User: A leucine at the end of a helix, beside a serine-bearing loop, marks this site on a bacteriocin immunity protein from Ligilactobacillus.

The target: MEEKITENEIVRESYNFILDSSITDNERKAFINFKNSLGVGTEFSSALLDLSGDLRQIAVKNISKHVGLTPNVSEFYQKIVNYGQIKLNWARGLASYGMLF

The starting antibody Fv: VH: EVQLVQSGAEVKKPGSSVKVSCKASGGSSSNILISWVRQAPGQGLEWMGVILIQVGVTNYAQKFQGRVTITADESTSTAYMELSSLRSEDTAVYYCARRKRPEESYRYLAYWGQGTLVTVSS VL: NFMLTQPHSVSESPGKTVTISCTRSSGSFGSYGVQWYQQRPGSAPTTVIYDNSKRPSGVPDRFSGSIDSSSNSASLTISGLKTEDEADYYCQSYGSGNVTMVFGGGTKLTVL

Model: All structures and binding effects here are predictions rather than measurements, and may be mistaken. HC and LC mark the antibody's heavy and light chains, each numbered sequentially; residues without a chain label are the target's.

User: Is predicted binding preserved, improved or reduced following HC Arg99→Trp?

Model: Preserved. In CDR-H3, the arginine lies near the like-charged Arg28. Tryptophan removes that pairing and rests against Ser21, but with no net benefit, so the starting design stays.

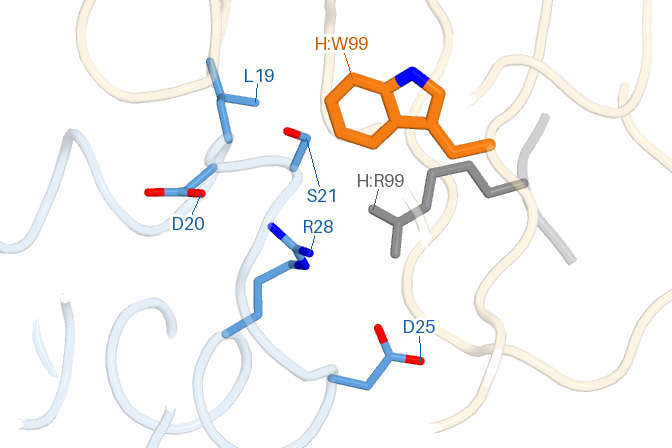
HC Arg99→Trp near Ser21 and Arg28, with the old side chain gray, the new one orange and target residues blue. In every panel, a dashed line is a polar contact in that particular model; the text counts only contacts that most of the models share.

User: Would the HC Asn31→Leu variant be a stronger or a weaker candidate?

Model: Much stronger, by prediction. This CDR-H1 asparagine touches Asp25 and hydrogen-bonds to its backbone. Leucine gives up the bond but spreads across Asp25, Arg28, Lys29 and Ile32, probably suiting the isoleucine and the carbon stems of the charged residues. The substitution is carried forward.

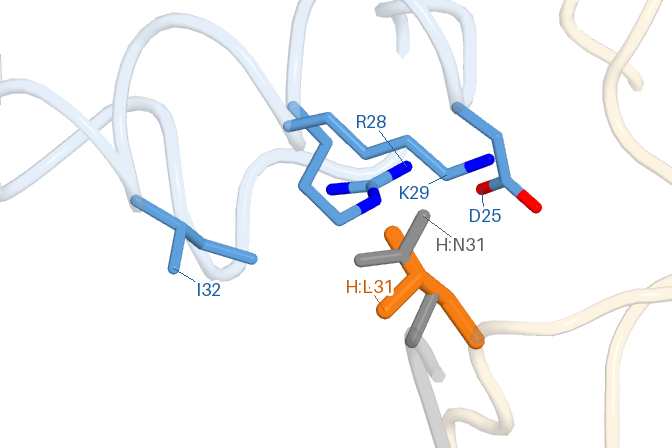
HC Asn31→Leu with Asp25, Arg28, Lys29 and Ile32.

User: Does HC Arg107→Tyr improve affinity?

Model: No, computed affinity is steady. The CDR-H3 arginine lies against Ser21 and Ser22; tyrosine keeps only Ser21, adding a bond between their backbones. The exchange seems even, and arginine stays.

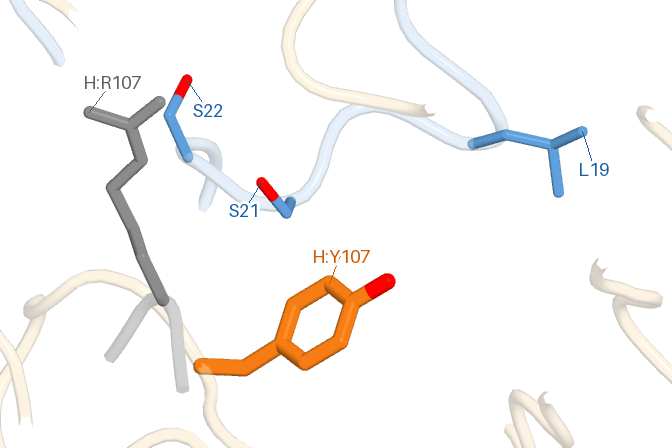
HC Arg107→Tyr with Leu19, Ser21 and Ser22.

User: Is binding preserved, improved or reduced following LC Gly97→Asn?

Model: Improved, in the model. Glycine only grazes Asp20, whereas asparagine hydrogen-bonds to Asn16 through its own backbone. Elsewhere, HC Val50 meets Leu19 and HC Arg107 bonds to Ser21. Replacing a flexible glycine may steady CDR-L3. This becomes the best design so far.

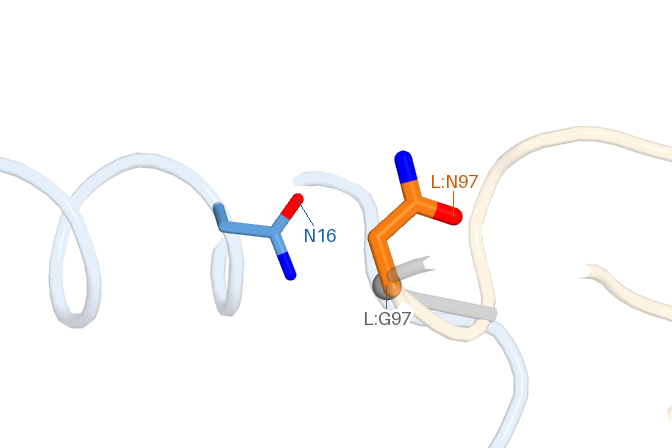
LC Gly97→Asn with Asn16.

User: Would LC Asn98→His make a stronger or a weaker candidate?

Model: Neither; it is predicted to be equivalent. Histidine keeps the Asp20 contact and both hydrogen bonds to Ser21, plausibly because these use the antibody's backbone. HC Arg107 loses its Ser21 bond at no evident cost. Asparagine stays.

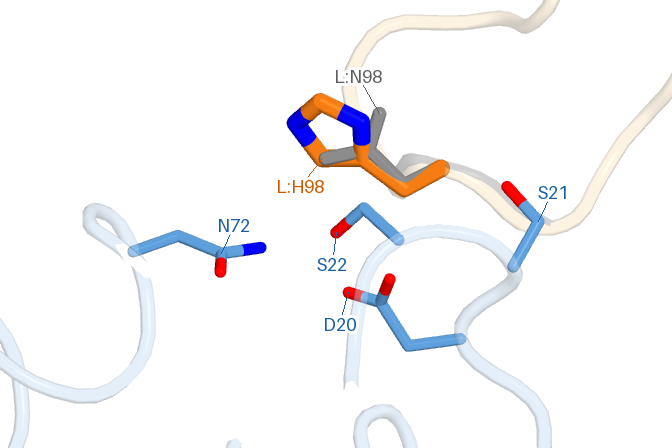
LC Asn98→His with Asp20, Ser21 and Ser22.

User: Can you tell me whether HC Ser30→Gly improves affinity?

Model: No, predicted affinity holds level. Serine only brushes Lys29 and glycine makes no lasting contact, so little seems at stake. The substitution is not kept.

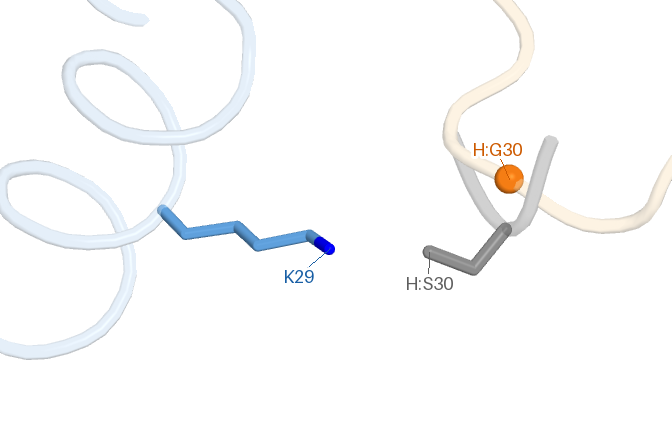
HC Ser30→Gly with Lys29.

User: What happens to binding following HC Leu31→Lys?

Model: It is predicted to fall. Lysine forms a salt bridge with Asp25 and still touches Arg28, but leaves Lys29 and Ile32. The charge pair apparently cannot replace leucine's broader nonpolar contact.

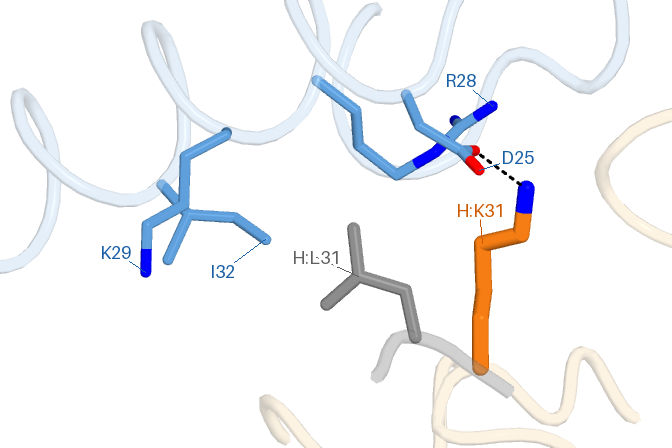
HC Leu31→Lys with Asp25, Arg28, Lys29 and Ile32.

User: Would HC Leu52→Ile with LC Asn98→Gly be stronger or weaker?

Model: Far weaker, as modelled. In CDR-H2, isoleucine meets Ile18 and Leu19 instead of Ile32. Glycine retains both Ser21 bonds but loses Asp20, and the neighboring LC Asn97 loses its Asn16 bond. A looser CDR-L3 could contribute, though neither substitution can be blamed separately.

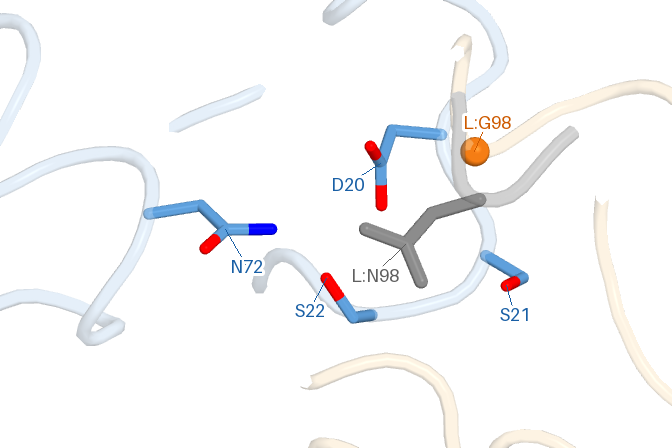
LC Asn98→Gly with Asp20, Ser21 and Ser22.

User: Does HC Ser29→Phe with LC Thr100→Tyr improve affinity?

Model: No, expected affinity drops. The serine scarcely reaches Asp25, and neither the threonine nor either new ring holds a target contact. The Asn16 bond disappears, but the local contacts do not explain why.

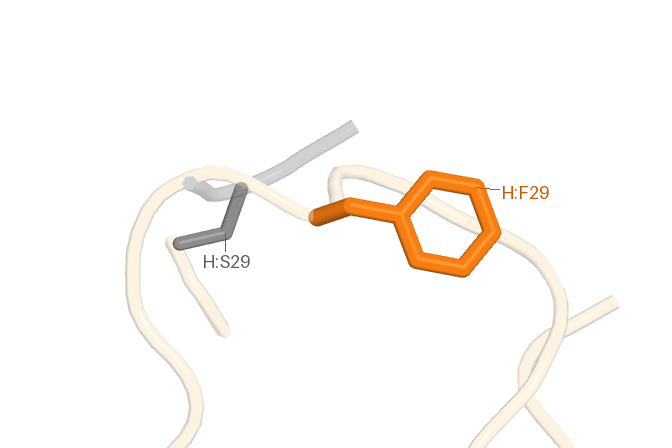
HC Ser29→Phe, with the old binder overlaid on the new pose and no target residue near enough to draw.

User: Is binding preserved, improved or reduced following HC Leu31→Asp with HC Arg107→Lys?

Model: Greatly reduced, by prediction. Aspartate puts a negative charge beside Asp25 and gives up Lys29 and Ile32. Lysine still touches Ser22 but lacks arginine's Ser21 bond, and the Asn16 bond also goes. Repulsion and lost packing are plausible causes, but the two substitutions are not separated.

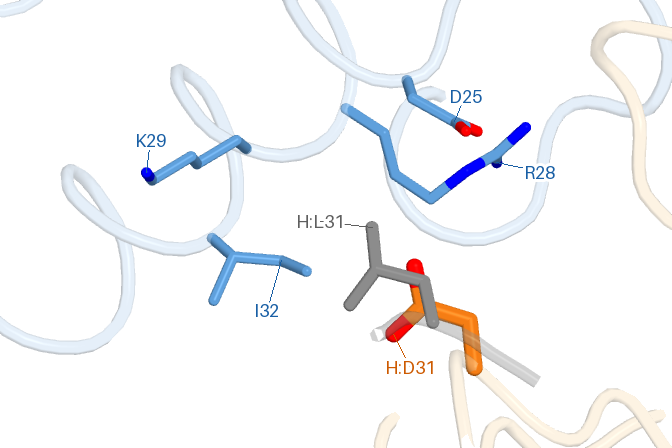
HC Leu31→Asp with Asp25, Arg28, Lys29 and Ile32.

User: Would the LC Asn98→Pro variant be stronger or weaker?

Model: Far weaker, the prediction suggests. No reliable bound arrangement emerges, so the new contacts are unknown. Proline lacks an amide hydrogen and restricts the backbone, which could disrupt the Ser21 bonds that asparagine, histidine and glycine all make.

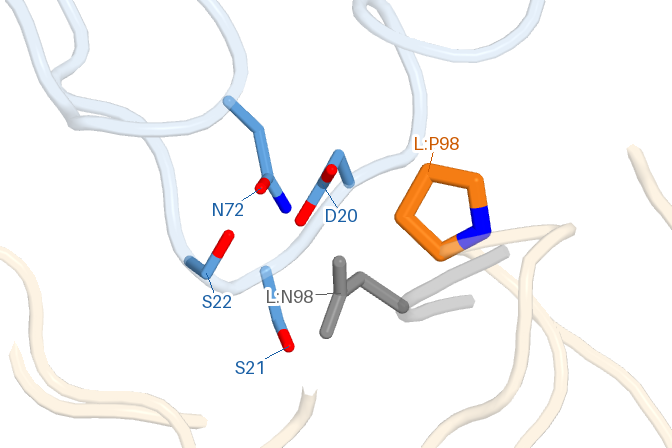
LC Asn98→Pro with Asp20, Ser21 and Ser22.

User: Does HC Leu31→Asn improve affinity?

Model: No, computed affinity drops. Restoring the starting residue keeps Asp25 and Arg28 but loses Lys29 and Ile32, while the Asn16 bond vanishes elsewhere. This again suggests a preference for a nonpolar side chain here.

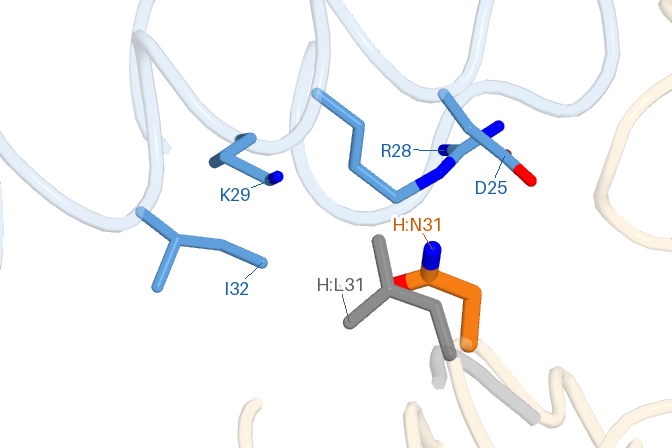
HC Leu31→Asn with Asp25, Arg28, Lys29 and Ile32.

User: How does binding fare following HC Val55→Phe?

Model: It is predicted to fall sharply. Either residue at this CDR-H2 position contacts Ile32, but the variant loses the LC Asn97 bond to Asn16. The ring may be bulky enough to shift the antibody, though the contacts hardly explain so large a loss.

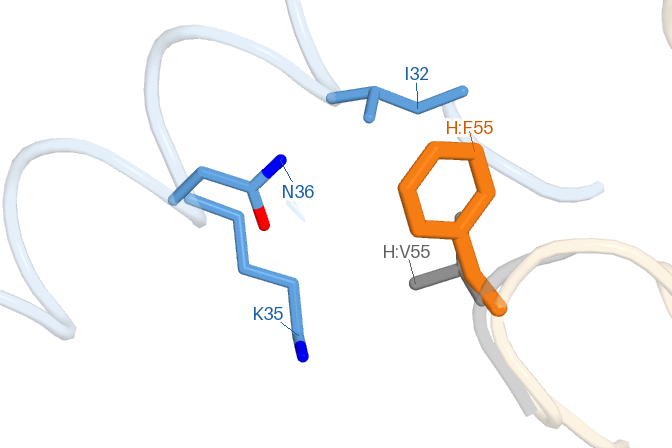
HC Val55→Phe with Ile32, Lys35 and Asn36.

User: Would HC Leu33→Gly make a stronger or a weaker candidate?

Model: Weaker, in the model. This CDR-H1 leucine lies against Leu19 and Arg28, and glycine reaches neither. HC Leu31 and HC Leu52 also lose contacts, so the side chain may support its neighbors too.

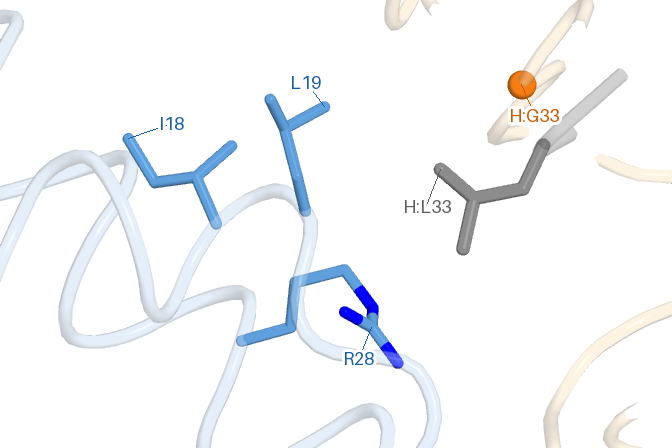
HC Leu33→Gly with Ile18, Leu19 and Arg28.

User: Does HC Val50→Trp with HC Thr58→Tyr improve affinity?

Model: No, predicted affinity drops steeply. Tryptophan loses valine's contact with Leu19, while tyrosine, like threonine, only skims it. HC Leu33 also parts from Leu19. Extra bulk in CDR-H2 may spoil the fit there, though either substitution could be responsible.

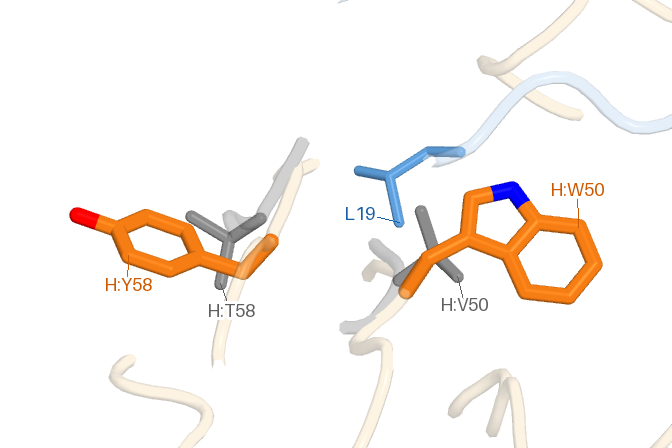
HC Val50→Trp and HC Thr58→Tyr with Leu19.

User: Is binding preserved, improved or reduced following HC Ser30→Glu with HC Leu33→Phe?

Model: Improved, by prediction. Glutamate holds no contact where serine brushes Lys29. Phenylalanine keeps Leu19 and Arg28, and HC Arg99 gains a hydrogen bond to the Leu19 backbone, although HC Leu31 loses Asp25 and Lys29 and HC Leu52 loses Ile32. The ring may fill the space better, but the credit belongs to the pair, and both are kept.

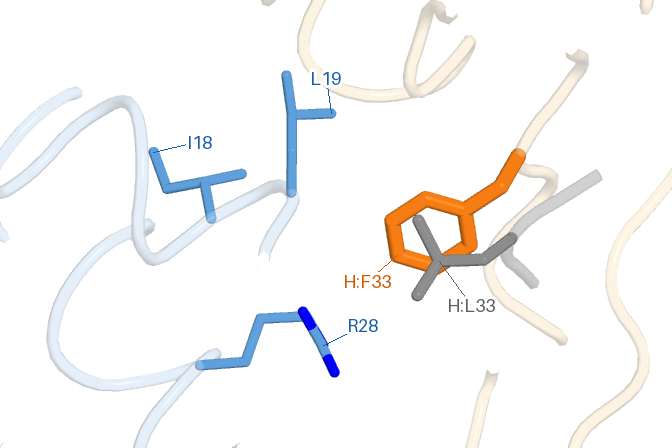
HC Leu33→Phe with Ile18, Leu19 and Arg28.

User: Which design is best overall?

Model: The one combining HC Ser30→Glu, HC Asn31→Leu, HC Leu33→Phe and LC Gly97→Asn. It is predicted to bind far better than the start, with a confidently modelled interface.

Its sequence: VH: EVQLVQSGAEVKKPGSSVKVSCKASGGSSELIFISWVRQAPGQGLEWMGVILIQVGVTNYAQKFQGRVTITADESTSTAYMELSSLRSEDTAVYYCARRKRPEESYRYLAYWGQGTLVTVSS VL: NFMLTQPHSVSESPGKTVTISCTRSSGSFGSYGVQWYQQRPGSAPTTVIYDNSKRPSGVPDRFSGSIDSSSNSASLTISGLKTEDEADYYCQSYGSNNVTMVFGGGTKLTVL

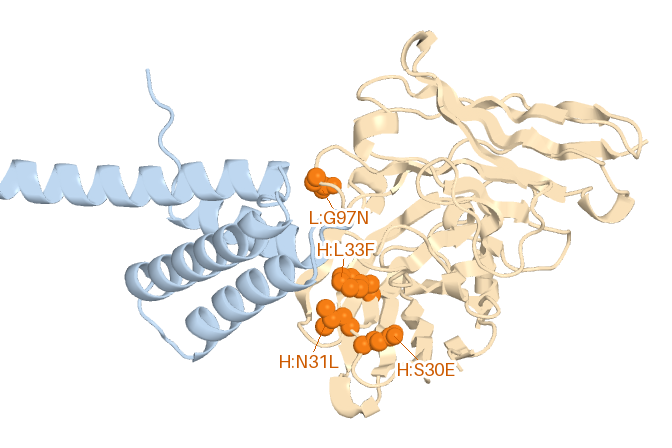
The whole final complex, with the target pale blue, the binder pale orange and side chains that differ from the start as orange spheres.

User: What does this target want from a binder?

Model: The predictions favor nonpolar cover for its helices. HC Phe33, HC Val50, HC Val57 and LC Val99 surround Leu19, while HC Val55 meets Ile18, Ile32 and Lys35. At HC position 31 they prefer leucine to asparagine or lysine, although it is not among the final design's main contacts.

Around that patch they favor polar partners: the backbones of LC Asn97 and LC Asn98 bond to Asn16 and Ser21 respectively, HC Arg99 bonds to the Leu19 backbone, and HC Arg101 forms a salt bridge with Asp25. Histidine at LC position 98 and tyrosine at HC position 107 are tolerated where tried.

They disfavor proline at LC position 98, phenylalanine at HC position 55, and glycine at HC position 33 or LC position 97. Less certainly, since the evidence comes from paired substitutions, they also argue against a negative charge beside Asp25 and bulky CDR-H2 rings near Leu19.